The starting design is an antibody Fv set against a cytoplasmic protein from unclassified Chloroflexota, or possibly one domain of that protein.

Target sequence: MSLGVCTIQLRLPENHSLKDKRKVLKSVIARVRNKYNVAIAELDDQDLWQLATLGVACLSNDAQQVDKVLSKVVDFIAESRLDAEILDYHIEIMPFP

Starting design: VH: QVQLQESGAELVRPGASVKLSCKASGYTINYQAMNWVKQRPGQGLEWIGNIKPATDDTNYNQKFKDKATLTVDKSSNTAYIQLSSPTSEDSAVYYCTRYGKNAYYWGQGTTLTVSA VL: DIQLTQSPALMSASPGEKVTMTCSASSSVLAVYWYQQKPRSSPKPWIYLTSNLTSGVPARFSGSGSGTSYSLTISSMEAEDAATYYCQQFFSYPFTFGGGTKLELK

Predicted complex (target, then binder):
Amino acid sequence: MSLGVCTIQLRLPENHSLKDKRKVLKSVIARVRNKYNVAIAELDDQDLWQLATLGVACLSNDAQQVDKVLSKVVDFIAESRLDAEILDYHIEIMPFP
Amino acid sequence: QVQLQESGAELVRPGASVKLSCKASGYTINYQAMNWVKQRPGQGLEWIGNIKPATDDTNYNQKFKDKATLTVDKSSNTAYIQLSSPTSEDSAVYYCTRYGKNAYYWGQGTTLTVSA
Amino acid sequence: DIQLTQSPALMSASPGEKVTMTCSASSSVLAVYWYQQKPRSSPKPWIYLTSNLTSGVPARFSGSGSGTSYSLTISSMEAEDAATYYCQQFFSYPFTFGGGTKLELK
């Protein structure tokens, strides 16, 4: 079993408040959950409404499958017309248990 | 380790189009926007624009919209800036830079000299 | 466009002196980033998100501010701190830099 985790750092250029941030992130999270079998959540709760960090997790018997799924999630976010831009990301794959 | 290796110094005549390169190592150019910054001798820093590699979408500083064209070749892991119709005002150091881990990684800069 | 105005443009400090330089924004920004640049070198990330030191930056450096008013402080000047310092915002296109503060030893 392989566990993949991905952190995705986002810039939210059209946000003017924490309310705007919450709305954009809720949309991104919902769309990813609808398309991919992953766990996804915001990892921090900073008062910087133009920045966010998402965490994504995936389990599979195959480390290549884990990498493919997480890479597709990053592609989906990067190619979407959501009000979010990728600043950085990191994928880490490890044995599980 | 992330590194951005820029092309060597260029000397061009006014009007002769020029293309500067920025080759990435330590990561693959696929998602993080690549930014370009201009610094004239003895002057400050000006953001030219960026390109998002996943979509080829660009954002230009309006000042450079008709001057600069940003592209990425993912197969060579290289970003490019093309400057049209250079004048002496385009003589500067050009940096590529990308954001990551709460910092910008910078290339070493390419000096462009446009001869009078 | 958000203008960042750095002050002073040029300053000198002796070893051990406290140094403070400022960055004023023409309209409110969420945070600023600071860079150190020495001659013939690219700018180096120095302070991110107003107050966080980049890895390897000496603890004598600090940043503060909010809204339109930001500052970089060196608690005790060292010879190696002589450089030009730039502030930057990247929350509103076009991204903009301040004009720089050149800090000289002595």

Numbering runs sequentially along each chain, without an antibody scheme. All structures are computed, and every effect on binding reflects a model's judgment of the interface, not a measurement.

The heavy chain lies across a helix and a strand of the target. Heavy-chain Tyr31 packs on target Val74, Asp75, Ala78 and Tyr89, while heavy-chain Lys52 and Arg98 form salt bridges with target Glu85 and Asp88, respectively. The light chain covers target Arg11 and the stretch from Leu48 to Leu51. Each round makes replacements in the parent sequence, the best design so far, and is compared with it.

Round 1 makes the heavy-chain replacement Y31T, and predicted affinity stays about level. The tyrosine packs between the target's helix and strand and hydrogen-bonds to Asp75. The shorter threonine gives up that bond and rests on target Ala78 and Ile86, so the site seems to accept more than one way of packing. The parent sequence keeps tyrosine.

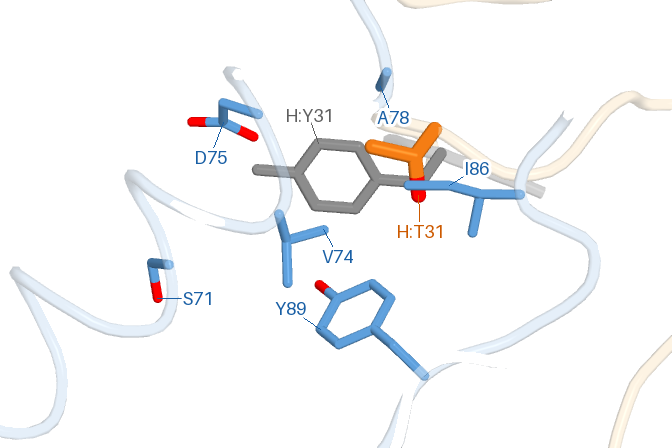
Heavy-chain Y31T near target Val74, Asp75, Ala78, Ile86 and Tyr89, with the old side chain gray, the new one orange and target residues blue. Each close-up shows one of several predicted models, with close polar atoms joined by dashes; the text counts only contacts that most of the models share.

In round 2, heavy-chain R98G with light-chain F91L is predicted to bind far worse. Before the change, the arginine pairs with target Asp88 and the phenylalanine packs on target Gln50 and Leu51. Afterward the complex cannot be placed reliably, so there are no new contacts to read. Glycine cannot make the salt bridge and may loosen CDR-H3, but this round cannot separate the replacements. Both are dropped.

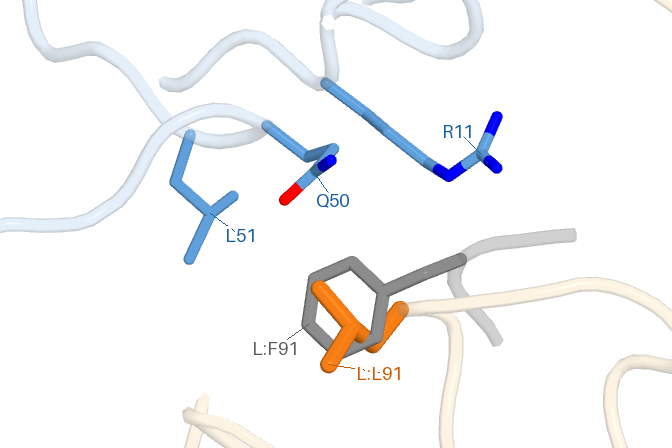
Light-chain F91L with target Arg11, Gln50 and Leu51.

Round 3 brings heavy-chain Y31H/Q32Y, and predicted affinity rises. Histidine keeps the packing on target Val74 and Tyr89 and the hydrogen bond to Asp75, adding a bond to Tyr89. At heavy-chain position 32, tyrosine trades glutamine's bond to target Asp88 for packing along the strand from Ile86 to Tyr89. A broad ring plausibly suits these largely nonpolar neighbors. Heavy-chain Lys52 and Thr55 also gain bonds to target Ala84 and Arg81, respectively. The pair enters the parent sequence.

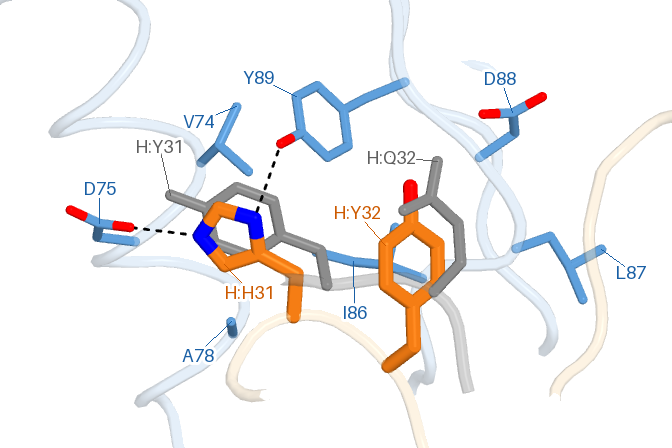
Heavy-chain Y31H/Q32Y beside target Val74, Asp75, Ala78 and Ile86 through Tyr89.

With light-chain F91L alone in round 4, predicted binding is stronger. Phenylalanine lies against target Arg11, Gln50 and Leu51. Leucine keeps the packing on Gln50, and its backbone hydrogen-bonds to the backbone of target Glu14, a residue that light-chain Tyr93 now bonds to as well. The smaller side chain may let CDR-L3 settle against this target loop. Leucine is carried forward, and its gain here points suspicion for round 2 toward heavy-chain R98G, although the background differs.

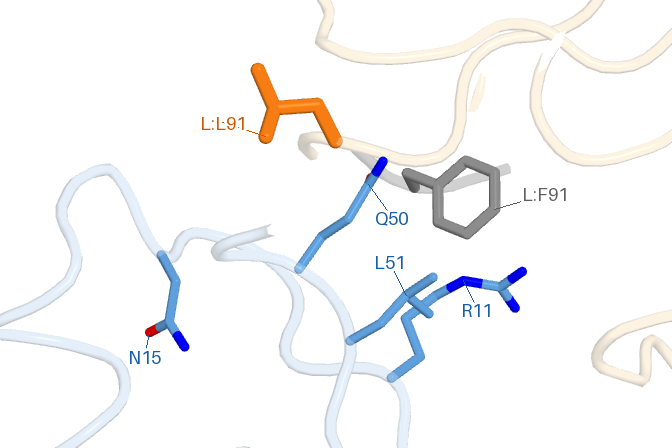
Light-chain F91L among target Arg11, Asn15, Gln50 and Leu51.

Heavy-chain A33K/T55E, in round 5, is predicted to destabilize the complex severely. The alanine only grazes target Glu85, while the threonine packs on target Glu79 and Arg81 and makes a backbone hydrogen bond with Arg81. The variant has no trustworthy docked structure. Lysine might be too long for the space, or glutamate might be repelled by target Glu79, but both ideas are conjecture. Neither replacement is kept.

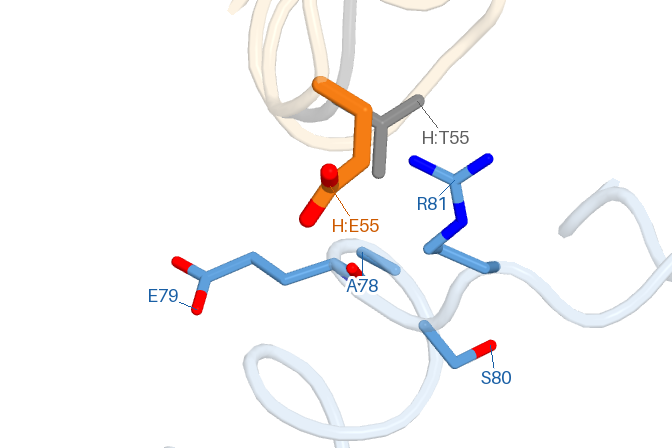
Heavy-chain T55E next to target Ala78, Glu79, Ser80 and Arg81.

Round 6 tries heavy-chain D57F/Y104W, and predicted affinity falls. The aspartate's salt bridge to target Arg81 disappears, as does the tyrosine's faint contact with target Arg11, and neither new ring finds a lasting partner. Light-chain Leu91 also loses its bond to target Glu14. Removing a charge pair with nothing in return is a likely cost, though tryptophan may contribute too. The parent sequence stands.

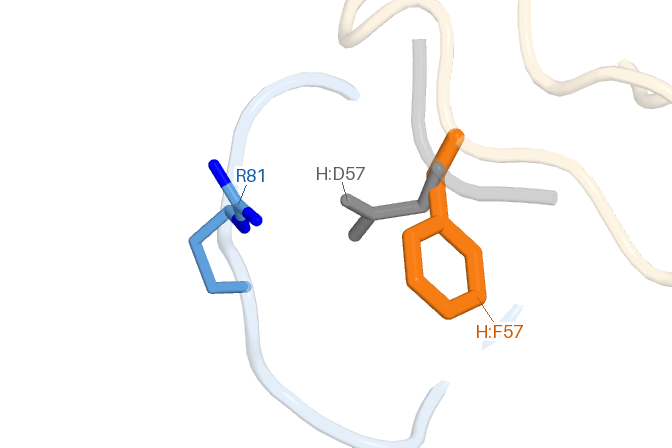
Heavy-chain D57F and target Arg81.

Round 7 combines heavy-chain Y99R with light-chain F90W, and predicted binding is much weaker. The tyrosine only brushes target Arg11 and Leu87. Arginine packs on Leu87 but brings its positive charge close to that of Arg11. Tryptophan, meanwhile, exchanges phenylalanine's packing on Arg11 for a backbone hydrogen bond. Repulsion and lost packing could each matter, and both replacements are discarded.

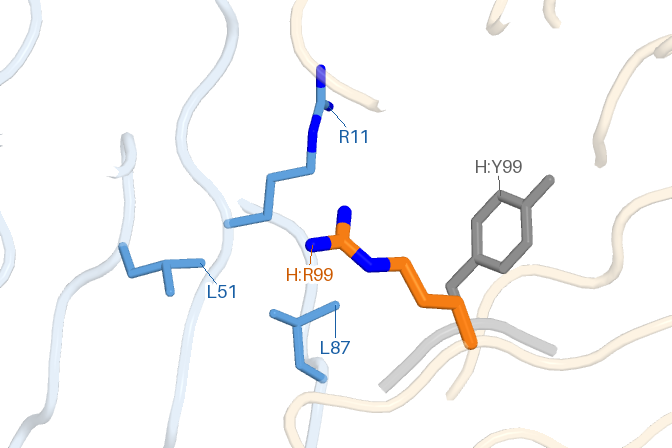
Heavy-chain Y99R near target Arg11, Leu51 and Leu87.

In round 8, heavy-chain Y32Q and light-chain L91F restore two starting residues, and the design is predicted to bind worse. The Fv shifts on the target. Glutamine regains its bond to target Asp88 but leaves Ile86 and Leu87, while phenylalanine returns to target Arg11 and Leu51 at the expense of the Glu14 bond. The starting salt bridges to target Glu85 and Asp88 reappear, yet heavy-chain Lys52 lets go of the target backbone at Leu82 and Ala84. Salt bridges evidently do not guarantee a better fit, and the parent sequence is retained.

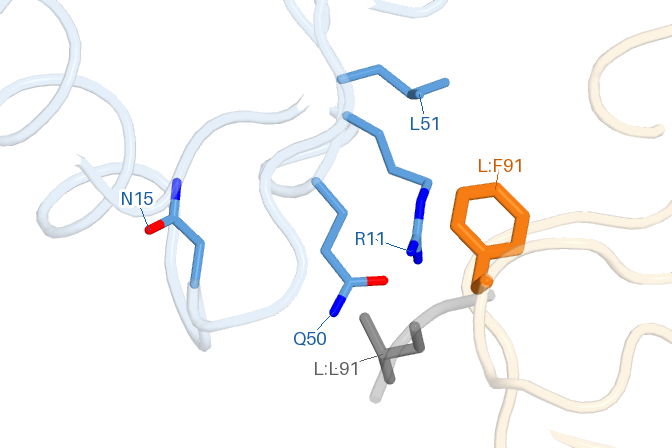
Light-chain L91F among target Arg11, Asn15, Gln50 and Leu51.

Round 9 pairs heavy-chain A54T with light-chain F95L, and predicted affinity falls sharply. Threonine preserves alanine's packing on target Ala78 and Glu79 and adds a bond to the Ala78 backbone. Leucine loses phenylalanine's hold on target Pro13 and only skims Arg11, and heavy-chain Tyr32 comes off target Ile86. The lost ring or the bulkier threonine may disturb the seating, and the added bond does not rescue the pair. Both are set aside.

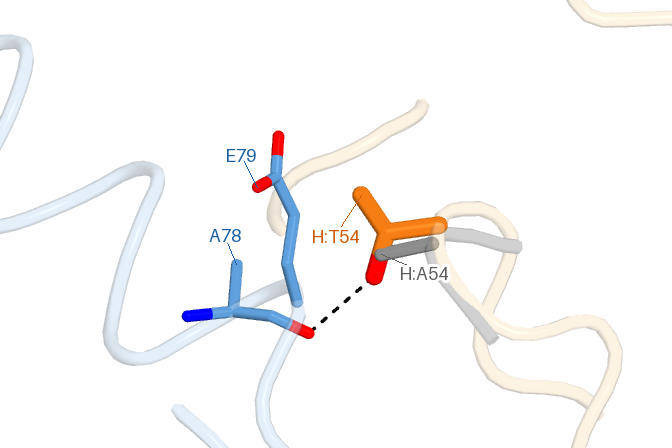
Heavy-chain A54T against target Ala78 and Glu79.

Light-chain L30G/S92D, in round 10, is predicted to stabilize the complex. Glycine surrenders leucine's packing on target Trp49, but neighboring light-chain Val29 gains a backbone hydrogen bond with target Gln50, perhaps because the loop bends more freely. Where serine hardly reaches target Glu14 and His16, aspartate packs on both and hydrogen-bonds to His16. Light-chain Leu91 meets that histidine too. The closer fit apparently outweighs placing a negative charge near target Glu14, though the credit cannot be divided. Both replacements join the parent sequence.

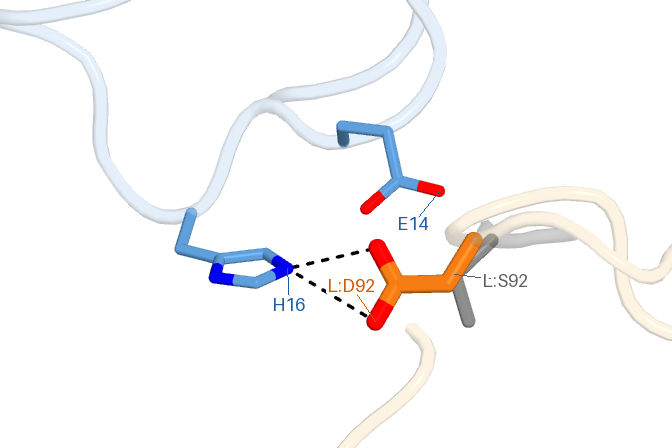
Light-chain S92D beside target Glu14 and His16.

Round 11 introduces light-chain A31I, with essentially no change in predicted binding. Alanine sits at the fringe of target Leu48 and Gln50, whereas isoleucine packs on Gln50 and Leu51. However, light-chain Leu49 loses its own contact with target Leu51, so one hydrophobic contact may simply substitute for another. Alanine stays.

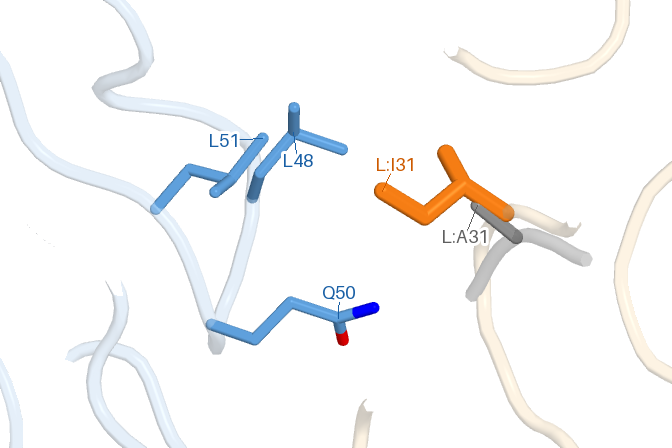
Light-chain A31I with target Leu48, Gln50 and Leu51.

After heavy-chain N30G/Y32Q in round 12, predicted binding is far weaker. Glycine loses asparagine's marginal contact with target Ala78. Glutamine bonds to target Asp88 and packs on Tyr89, but leaves the Ile86 and Leu87 surface that tyrosine covers. Heavy-chain Asn50, Lys52 and Ala54 all lose contacts as well, suggesting that the disturbance spreads into CDR-H2. The pair is rejected.

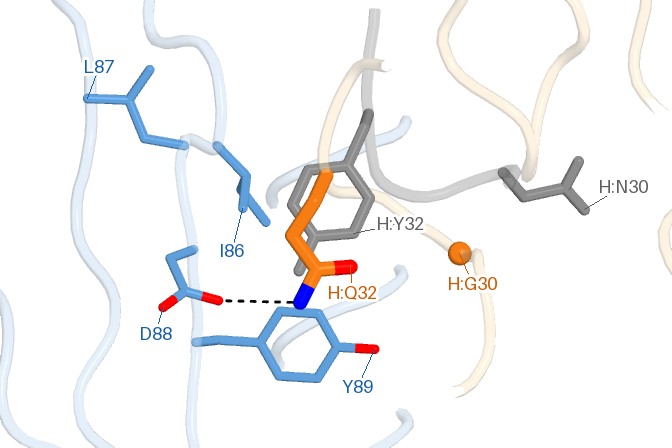
Heavy-chain N30G/Y32Q with target Ile86, Leu87, Asp88 and Tyr89.

Round 13 tests heavy-chain H31R/Y99F, and the design is predicted to bind about as well as the parent sequence. Arginine reproduces histidine's contacts with target Val74 and Tyr89 and turns the Asp75 hydrogen bond into a salt bridge. Phenylalanine, like tyrosine, remains on the margin of target Arg11 and Leu87. The new charge pair brings no evident gain, perhaps because charged groups pay to shed water. Neither replacement is adopted.

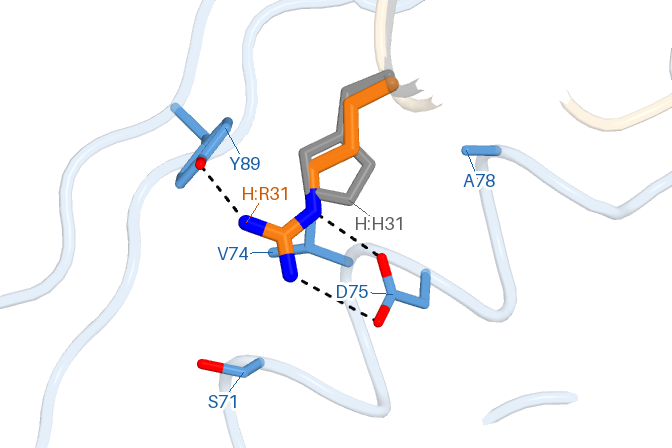
Heavy-chain H31R near target Ser71, Val74, Asp75, Ala78 and Tyr89.

In round 14, heavy-chain Y32Q by itself is predicted to destabilize the complex. Tyrosine spans target Ile86, Leu87 and Tyr89, but glutamine holds only Leu87. Heavy-chain Asn50 loses its bond to target Glu85, and heavy-chain Lys101 its salt bridge to target Asp45. This isolates a contribution from the tyrosine, probably its broad coverage of the strand, and it stays in place.

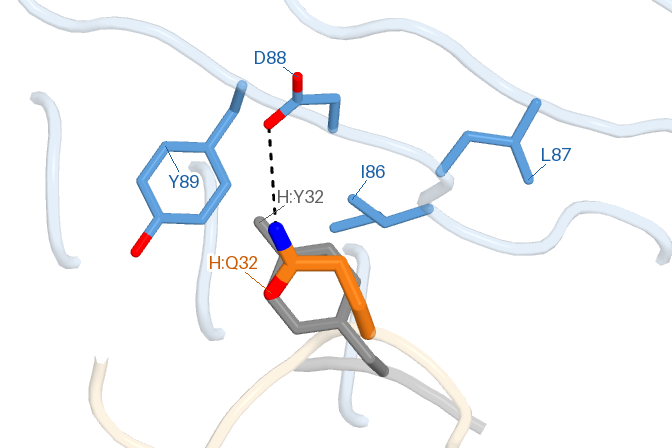
Heavy-chain Y32Q along target Ile86, Leu87, Asp88 and Tyr89.

Round 15 takes heavy-chain N30G by itself, and predicted affinity holds steady. Asparagine and glycine both make only glancing contact with target Ala78. Heavy-chain Lys101 swaps its salt bridge to target Asp45 for a backbone bond with target Asp88. The loss in round 12 therefore seems to come mainly from heavy-chain Y32Q, although the combination fares worse than either part. Asparagine is retained.

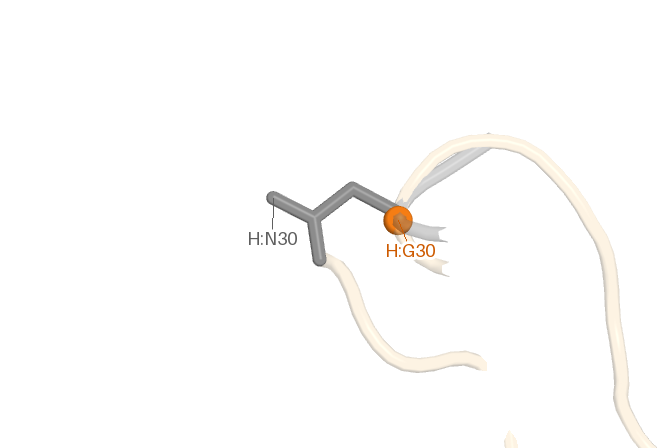
Heavy-chain N30G, with no target residue near enough to be drawn.

With heavy-chain Y32Q/K52H in round 16, predicted affinity falls steeply. Glutamine touches target Leu87 and bonds to Asp88, again without tyrosine's reach to Ile86 and Tyr89. Lysine donates hydrogen bonds to the target backbone at Leu82 and Ala84, whereas the shorter histidine only packs on target Glu85. The drop exceeds that of Y32Q alone, suggesting that lysine's long reach and charged tip matter. The parent sequence is unchanged.

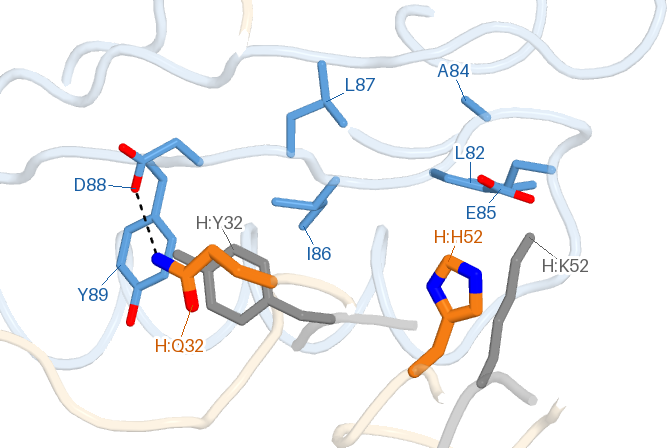
Heavy-chain Y32Q/K52H with target Leu82 and Ala84 through Tyr89.

Round 17 makes heavy-chain Y99F alone, and predicted binding is about the same. Either ring makes only slight contact with target Arg11 and Leu87, so the hydroxyl appears dispensable. Heavy-chain Tyr32 picks up packing on target Asp88 without evident benefit. The replacement is not carried forward.

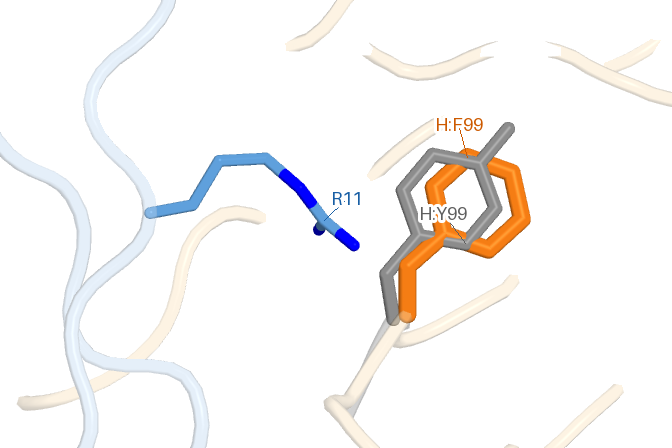
Heavy-chain Y99F near target Arg11.

The best design overall comes from round 10 and carries heavy-chain Y31H/Q32Y and light-chain L30G/F91L/S92D. It is predicted to bind far better than the starting design, with a confidently modelled interface.

Final design: VH: QVQLQESGAELVRPGASVKLSCKASGYTINHYAMNWVKQRPGQGLEWIGNIKPATDDTNYNQKFKDKATLTVDKSSNTAYIQLSSPTSEDSAVYYCTRYGKNAYYWGQGTTLTVSA VL: DIQLTQSPALMSASPGEKVTMTCSASSSVGAVYWYQQKPRSSPKPWIYLTSNLTSGVPARFSGSGSGTSYSLTISSMEAEDAATYYCQQFLDYPFTFGGGTKLELK

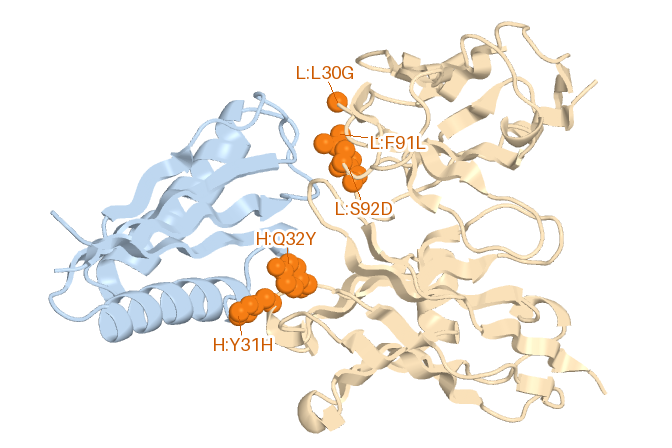
The whole final complex, with the target pale blue, the binder pale orange and side chains that differ from the start shown as orange spheres.

For this target, the predictions favor an aromatic ring at heavy-chain position 32, lying across target Ile86, Leu87 and Tyr89. Heavy-chain position 31 is more permissive: histidine bonds to target Asp75 and Tyr89, and arginine does about as well. In CDR-H2, they favor keeping heavy-chain Lys52 to reach the target backbone at Leu82 and Ala84, compact Ala54 and Thr55 against the helix, and Asp57 opposite target Arg81, although these positions are only tested in combinations.

On the light chain, the predictions favor leucine over phenylalanine at position 91, with its backbone meeting target Glu14. They also favor Gly30 and Asp92 together, bringing the light-chain loops against target Gln50 and His16, and retaining light-chain Phe90 and Phe95 around target Arg11 and Pro13.

The clearest thing to avoid is glutamine in place of heavy-chain Tyr32. Paired replacements also caution against a positive charge beside target Arg11, removing heavy-chain Arg98, and long charged side chains at heavy-chain positions 33 and 55. The changes tried at the margins, heavy-chain N30G and Y99F and light-chain A31I, offer no predicted gain.